# Designing a minibinder for a DUF5615 family PIN-like protein

The site on this bacterial DUF5615 family PIN-like protein poses a problem of mixed chemistry. Acidic and basic side chains lie among hydrophobic ones, across both helices and strands, so a binder has to cover nonpolar surface without stranding the charges beside it. All structures and binding outcomes described here come from computational prediction, and none is measured.

Target sequence: MKFLADENIEREFVETLRSENFDVLYVKEIQFGIADDEVLRLANDNEAIILTADKDFGELVIRLGLASKGVVLLRLGEIDLKDKIEITMKALREHADELPNAFTVISSNSIRIRK

Starting binder, 94 residues: SLEELEDRIGLAGAMANYREYYFVKENGGDAEALADAKLAALLAELPGELDREFVARRFRERMARLDSGPSIEEYFADESDPNVRVIYADGSSQ

Predicted complex (target, then binder):
């Protein structure tokens, strides 16, 4: 299962996921200043689930009904980066079979998944 | 096909502007005037072999969907929808 981390995901976050055996492409390593339509196209071409903290990008996908291989939107608020990473990794492992072609929102108090 | 390319251009134009569109709209500005200006700029750069009217229509349809499509909150709101699952921090779920 492959992820594409949007540019709003911290580099340390991506590096920690990779060290924990997640397969993660990182937008900042491919193209600086990438447009949102290109993020979506890149993810689809690579069969990758988009990992993003950008609520507005998530709203765009939903409102326009855009085709994706899955989106994981992080809404974790003002917690430490270490805690964000731990919460996210736990959710990704526990719900791995539900993430493809789904829209998933990870919050500190819930995980919402829609196919 | 040319229609697929024209549709993608219209979509990309709408996606490039949605943050500014929402910002203007939420702050009481003229978001429709902004959308019209962005569309004009898109069409001014359009390769001559592409259908300007088709691109404009697809752009406008996407901008209209931004106004009418569900928010994230609305997208998950229907508790009876079998495609929606909510898992709470205490381990309970719908």
């Amino acid at each position: 299962m492959k992820f594409l981390a949007d540019e709003n995901i911290e580099r340390e976050f991506v590096e920690t996921l990779r060290s924990e055996n997640f397969d993660v492409l990182y937008v900042k390593e491919i193209q600086f200043g990438i447009a949102d339509d290109e993020v979506l196209r890149l993810a689809n071409d690579n069969e990758a689930i988009i990992l993003t903290a950008d609520k507005d990008f998530g709203e765009l996908v939903i409102r326009l009904g855009l085709a994706s291989k899955g989106v994981v939107l992080l809404r974790l608020g003002e917690i430490d980066l270490k805690d964000k990473i731990e919460i996210t990794m736990k959710a990704l492992r526990e719900h791995a079979d539900e993430l493809p072609n789904a829209f998933t929102v990870i919050s500190s108090n819930s995980i919402r998944i829609r196919k | 096909s040319l229609e697929e390319l024209e549709d993608r251009i219209g979509l990309a134009g709408a996606m490039a502007n949605y943050r500014e569109y929402y910002f203007v709209k939420e702050n009481g500005g003229d978001a429709e005037a902004l959308a019209d200006a962005k569309l004009a700029a898109l069409l001014a750069e359009l390769p001559g072999e592409l259908d300007r009217e088709f691109v404009a229509r697809r752009f406008r349809e996407r901008m209209a969907r931004l106004d009418s499509g569900p928010s994230i909150e609305e997208y998950f709101a229907d508790e009876s929808d079998p495609n929606v699952r909510v898992i709470y921090a205490d381990g309970s779920s719908q």

The binder meets the site with its first, third and fourth helices and a strand near its C-terminus. Each variant is built on, and compared with, the best design so far, called the template.

## S71F

S71F is predicted to impair binding severely. The binder's loop residue Ser71 only grazes target Glu59, Ile62 and Arg63, whereas phenylalanine rests against Glu59 and Arg63. Meanwhile the first helix loses contacts, including that of Met15 with target Leu66. The bulky ring may fit only by shifting the binder.

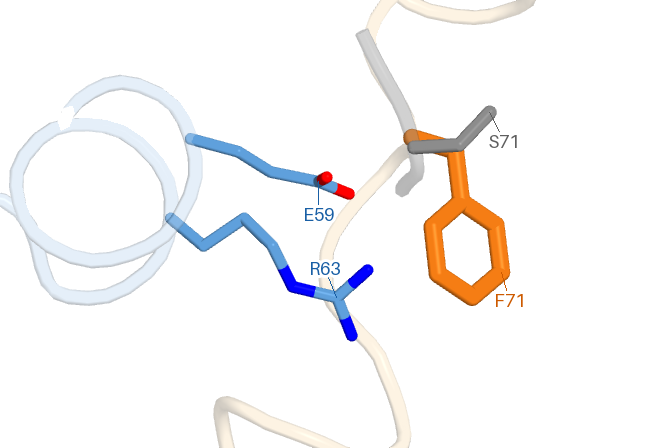
S71F beside target Glu59 and Arg63, with the old side chain gray, the new one orange and target residues blue. Throughout, dashed lines are the polar contacts of just the one model drawn; some don't hold up in repeat predictions, and the text doesn't count them.

## E45R and S71T

Together, E45R and S71T are predicted to be harmless. Position 45, in the binder's second helix, has no lasting target contact with either charge. Thr71 brushes the same residues as serine, suggesting that the loop has room for an extra methyl group. The template stays unchanged.

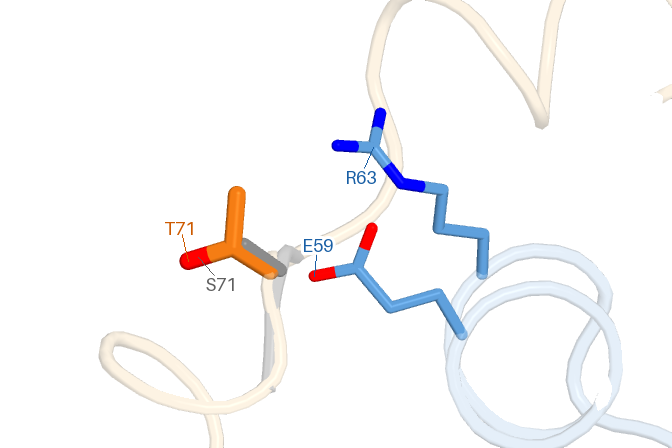
S71T near target Glu59 and Arg63.

## L11K and R19E

The pair L11K and R19E is predicted to be very harmful. In the template's first helix, Leu11 lies against target Leu66, and Arg19 forms salt bridges with target Asp36 and Asp54. The variant cannot be placed reliably on the target. Either a charge at a hydrophobic contact or a carboxylate facing two aspartates could be responsible.

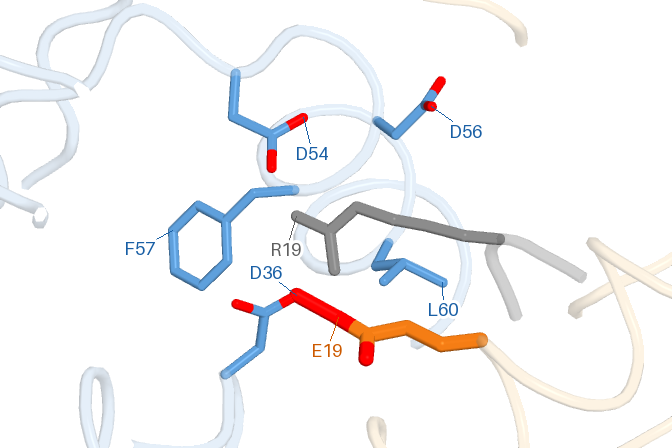
R19E with target Asp36, Asp54, Asp56, Phe57 and Leu60.

## F76R

F76R is predicted to impair binding greatly. From the binder's fourth helix, Phe76 covers target Phe103, Val105, Arg112, Ile113 and Arg114, while arginine keeps no stable contact. This strand surface offers hydrophobic groups flanked by positive charges, which probably suits a neutral ring much better than another cation.

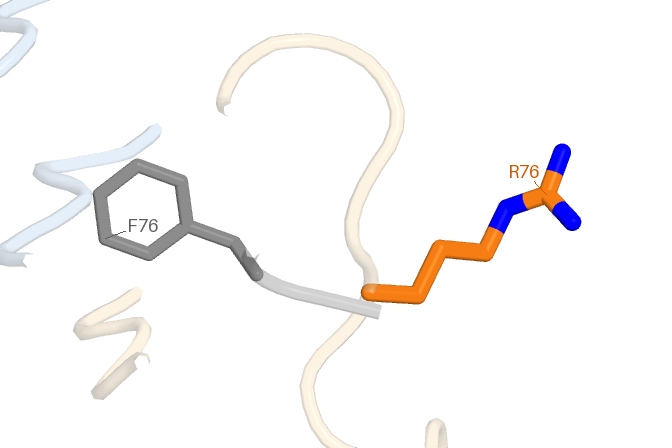
F76R, with the old binder overlaid on the new pose and no target residue near enough to draw.

## L34F and V84Y

With L34F and V84Y, predicted binding is essentially unchanged. Position 34, in the second helix, has no persistent target contact before or after. On the binder's strand, Tyr84 keeps valine's contact with target Arg114 and adds packing and a hydrogen bond to Arg112. The extra interactions bring no evident gain, and neither change is kept.

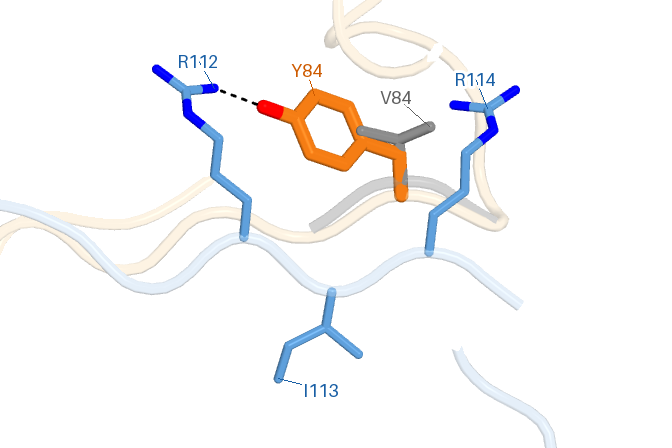
V84Y with target Arg112, Ile113 and Arg114.

## Y75D

Y75D is predicted to be highly harmful. Tyr75, in the binder's fourth helix, lies against target Ile62, Phe103 and Arg114 and hydrogen-bonds to Arg114 through its backbone. With aspartate, no dependable pose emerges. A nearby arginine is apparently not enough to justify replacing a broad ring with a short, charged group.

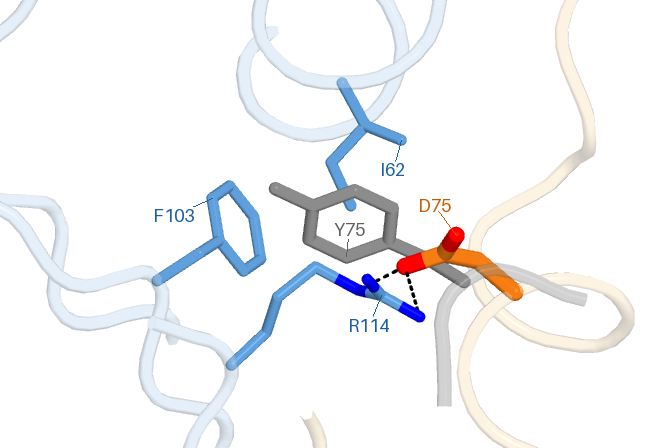
Y75D with target Ile62, Phe103 and Arg114.

## F76G and N83Q

Combining F76G with N83Q is predicted to impair binding drastically, and leaves the pose uncertain. Glycine removes the ring that covers the target's strands and may loosen the fourth helix. The binder's loop residue Asn83 pairs with target Lys115 through backbone atoms, which glutamine also has. Losing Phe76 is the likelier cause, given F76R, although this variant cannot separate the two.

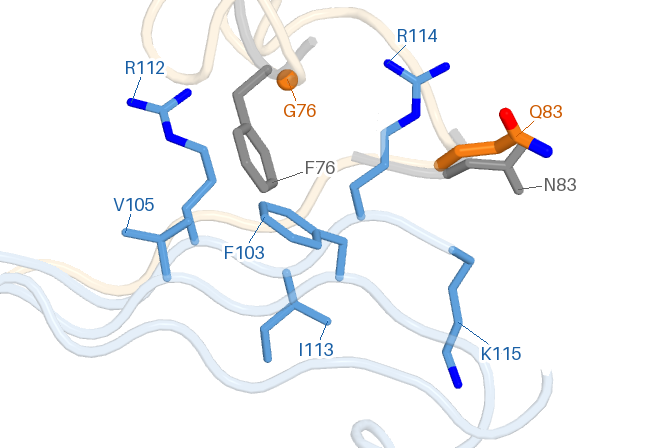
F76G and N83Q with target Phe103, Val105, Arg112, Ile113, Arg114 and Lys115.

## S71T and E73D

S71T with E73D is predicted to improve binding. In the fourth helix, Glu73 sits close to the like charge of target Glu59, whereas the shorter Asp73 forms salt bridges with target Arg75 and Arg112. Thr71 still touches the target only lightly, and binder Pro70 gains a backbone hydrogen bond to target Arg63.

Trading repulsion for attraction is a plausible explanation, especially as S71T brings no gain alongside E45R, but neither change is tested alone. Both enter the template.

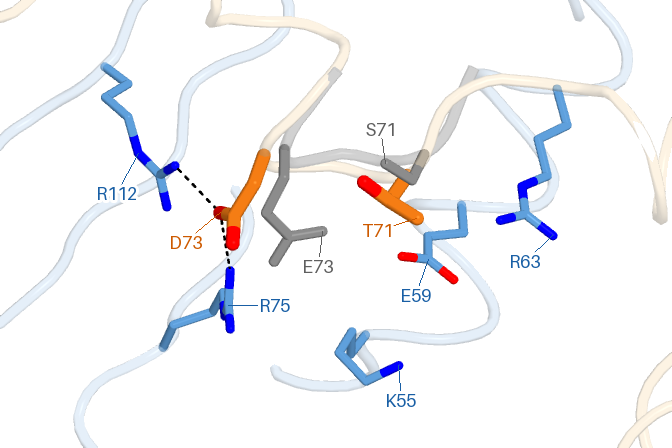
E73D and S71T with target Lys55, Glu59, Arg63, Arg75 and Arg112.

## M15R

M15R is predicted to harm binding substantially. Met15, in the first helix, fits among target Asp36, Asp37, Leu60 and Leu66. Arginine holds no consistent contact despite the two aspartates, and binder Tyr18 loses its hydrogen bond to Asp36. The leucines seem to set the requirement here, favoring a flexible nonpolar chain.

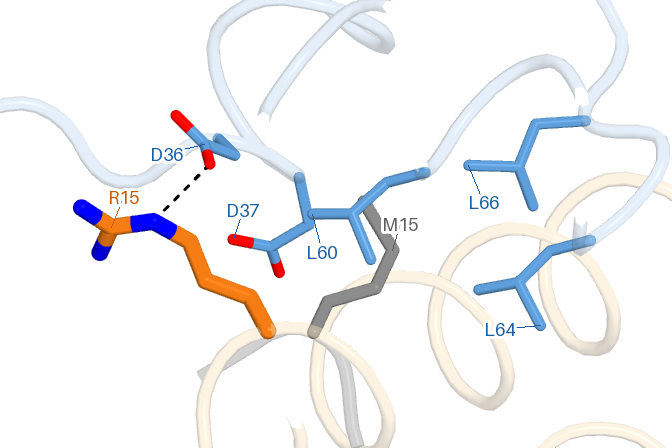
M15R with target Asp36, Asp37, Leu60, Leu64 and Leu66.

## R65F

R65F is predicted to be strongly harmful. Arg65, in the binder's third helix, skims target Arg63 and Leu64. Phenylalanine settles against Leu64, but binder Arg62 loses its own contact with that residue. The two positions may compete for the leucine, though this exchange hardly explains so large an effect.

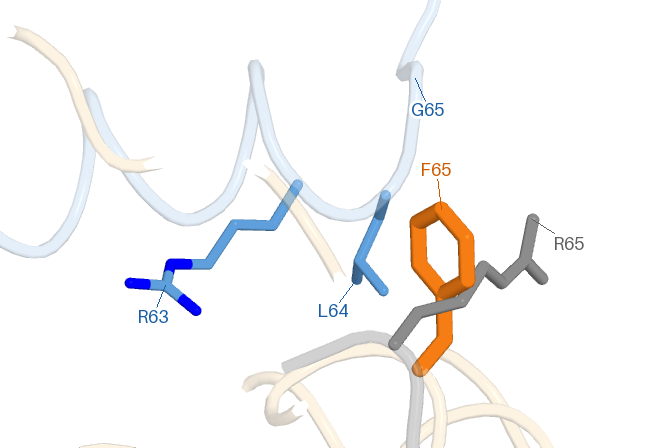
R65F with target Arg63, Leu64 and Gly65.

## A12N

A12N is predicted to impair binding sharply. Both side chains make only glancing contact with target Asp37, but the surrounding first helix changes its interactions. Binder Leu11 leaves target Leu66 and Tyr18 loses its hydrogen bond to Asp36, while Gly13 and Tyr22 gain contacts. Asparagine is larger than alanine and less favorable in helices, so it may disturb how this helix sits.

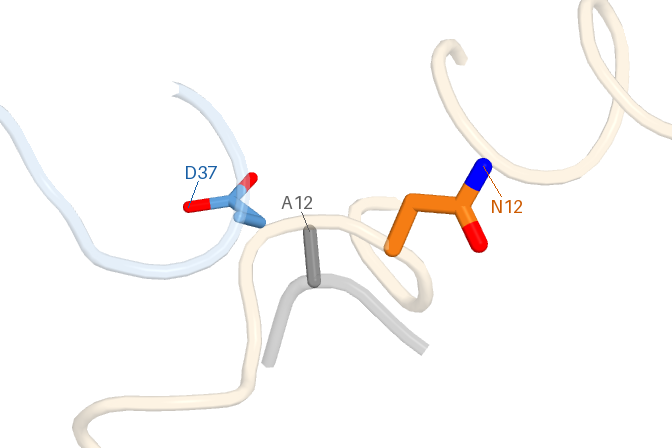
A12N beside target Asp37.

## R62Y

R62Y is predicted to be helpful. This third-helix position lies against target Leu64 with either side chain, but an aromatic ring plausibly makes a better partner for leucine than charged arginine does. Other hydrophobic contacts appear too: binder Leu11 reaches target Leu64, binder Leu66 meets Leu60, and Ile72 meets Phe103. Binder Pro70 and Ile72 give up contacts with target Ile62 and Lys55, respectively. Tyr62 joins the template.

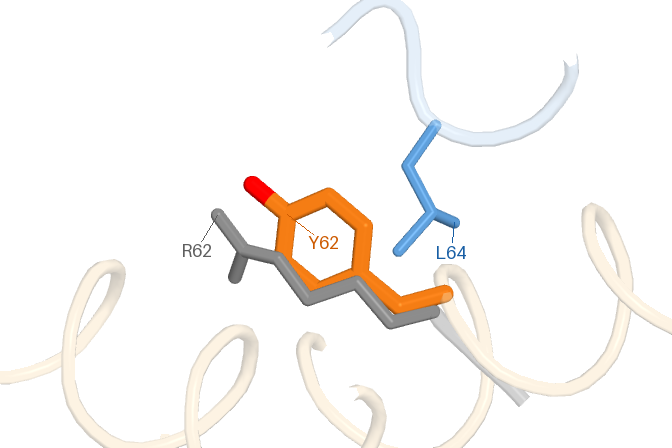
R62Y against target Leu64.

## L66F and R85H

Paired, L66F and R85H are predicted to impair binding heavily. In the third helix, Phe66 keeps leucine's contacts and adds packing on target Arg63, but binder Leu11 and Tyr62 both lose target Leu64. On the strand, His85 keeps the backbone pairing with target Ile113 but replaces a salt bridge to Glu98 with a hydrogen bond. Crowding around Leu64, weaker charge pairing or both may account for the loss.

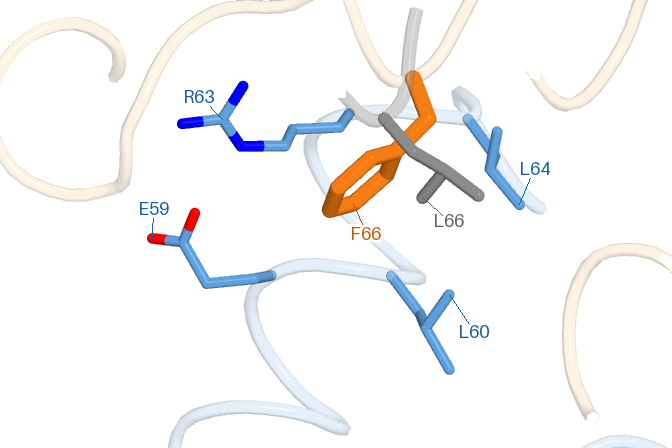
L66F with target Glu59, Leu60, Arg63 and Leu64.

## Y18F

Y18F is predicted to be harmful. Tyr18, in the first helix, hydrogen-bonds to target Asp36 and lies against Asp36, Asp56 and Leu60. Without the hydroxyl, the ring loses Asp36 and instead touches Asp56, Glu59, Leu60 and Arg63. The hydroxyl probably both satisfies the carboxylate and holds the ring in position.

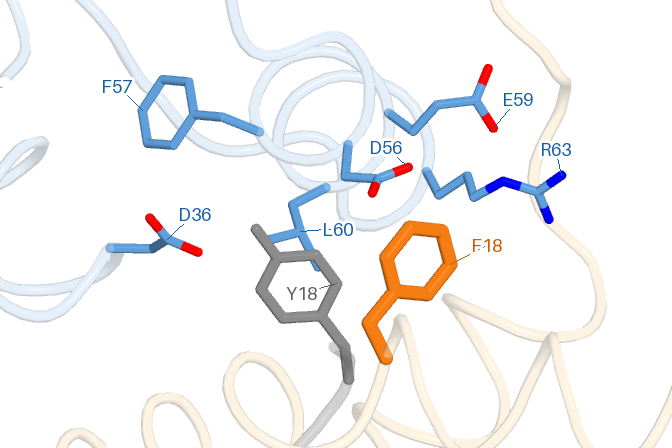
Y18F with target Asp36, Asp56, Phe57, Glu59, Leu60 and Arg63.

## G69A and I72S

G69A with I72S is predicted to do major harm to binding. In the binder's loop, Ala69 keeps the backbone hydrogen bond to target Arg63 and adds packing, but neighboring Pro70 loses its bond to that arginine. In the fourth helix, Ser72 gains a hydrogen bond to target Glu59 but gives up isoleucine's packing on Gly58, Glu59, Leu73 and Phe103. Lost hydrophobic contact and a less accommodating loop could each contribute.

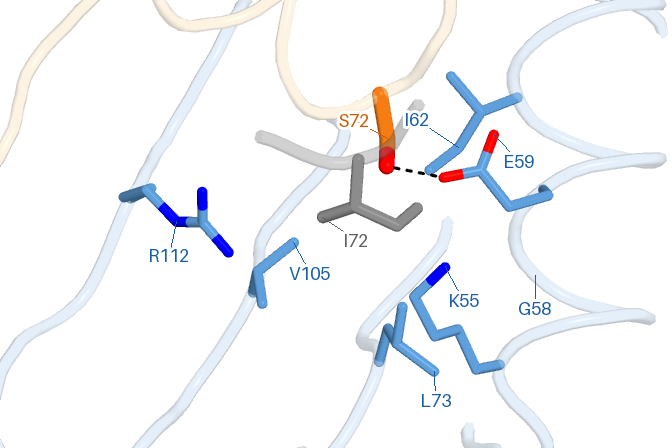
I72S with target Lys55, Gly58, Glu59, Ile62, Leu73, Val105 and Arg112.

## K25R

K25R is predicted to be neutral. Lys25, in the first helix, has no sustained target contact, while arginine comes near the like charge of target Arg63. Any repulsion appears minor, and the template keeps lysine.

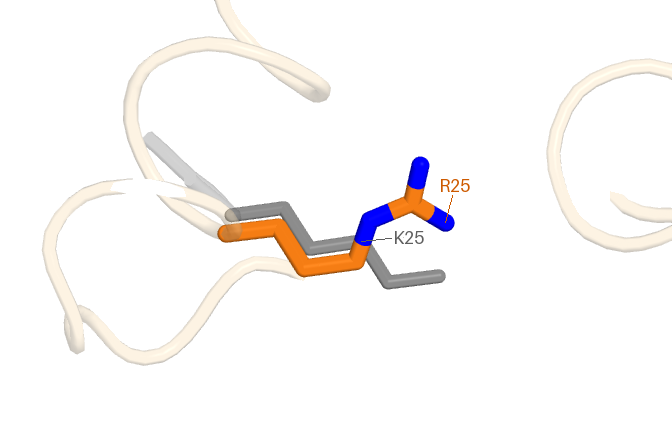
K25R, with no target residue near enough to draw.

## F23E

F23E is predicted to impair binding markedly. Neither side chain at this first-helix position holds a target contact. Elsewhere, binder Leu66 loses target Leu60 and Pro70 regains target Ile62, small shifts that do not explain the outcome. Phe23 may support the binder's own fold.

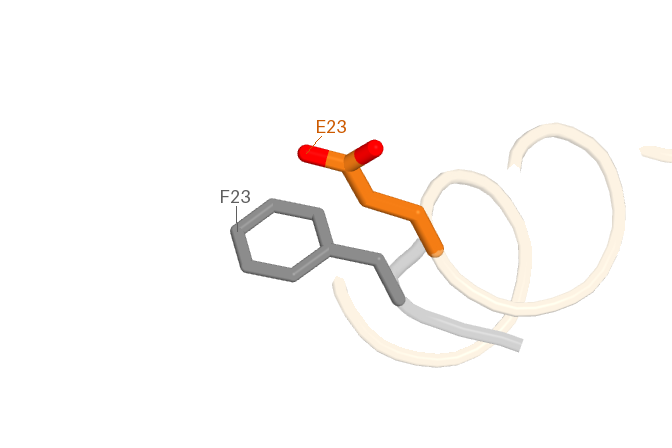
F23E, which has no target residue within drawing range.

## I72W and R85W

The combination of I72W and R85W is predicted to impair binding. Trp72 keeps isoleucine's partners, extends to target Lys55, Ile62, Val71 and Val105, and hydrogen-bonds to the Lys55 backbone. Trp85 stays paired with target Ile113 and packs against it, but loses the salt bridge to Glu98. Binder Leu11 also leaves target Leu64. Broader contact does not pay off here, perhaps because of excess bulk or the missing charge pair.

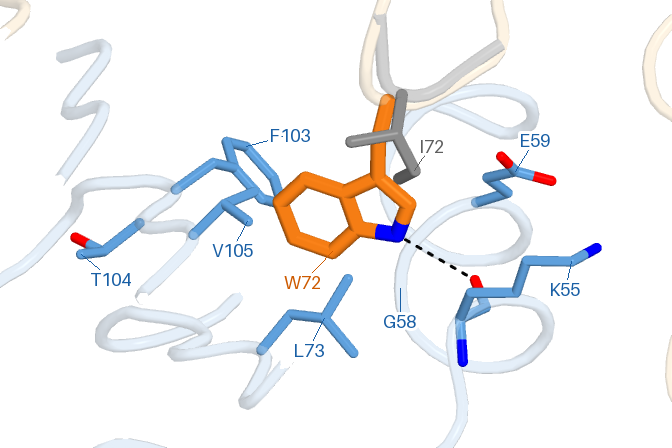
I72W with target Lys55, Gly58, Glu59, Leu73, Phe103, Thr104 and Val105.

## The resulting design

The best design carries R62Y, S71T and E73D. It is predicted to bind far better than the starting binder, with a confidently modelled interface.

Final sequence: SLEELEDRIGLAGAMANYREYYFVKENGGDAEALADAKLAALLAELPGELDREFVARRFREYMARLDSGPTIDEYFADESDPNVRVIYADGSSQ

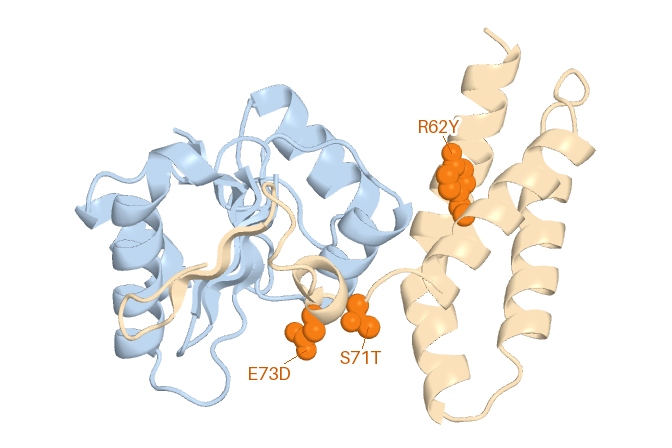
The final complex, with the target pale blue, the binder pale orange and side chains that differ from the start shown as orange spheres.

## What this target wants from a binder

The predictions favor two areas of hydrophobic contact. Binder Leu11, Met15, Tyr62 and Leu66 cover the patch formed by target Leu60, Leu64 and Leu66. Binder Ile72, Tyr75 and Phe76 cover the surface around target Phe103, with rings favored at 75 and 76. The evidence is clearest for positions 15, 62, 75 and 76, where single changes favor the uncharged side chain.

Around these patches, the favored design matches polar partners closely. Binder Tyr18 offers a hydroxyl to target Asp36, Arg19 pairs with Asp36 and Asp54, Asp73 with Arg112, and Arg85 with Glu98. The three charged positions are tested only in paired changes, so their individual worth is less certain. Backbone hydrogen bonds tie binder residues 66, 69 and 70 to target Arg63, and pair residues 83, 85, 87 and 89 with the target's C-terminal stretch.

The predictions argue against putting charge into either hydrophobic patch, even where an opposite charge lies nearby. They favor alanine over asparagine at binder position 12, a small residue at 71, arginine over phenylalanine at 65, and keeping Phe23 despite its lack of target contact. Larger side chains that simply add contacts are no reliable gain, particularly when existing contacts are lost in exchange.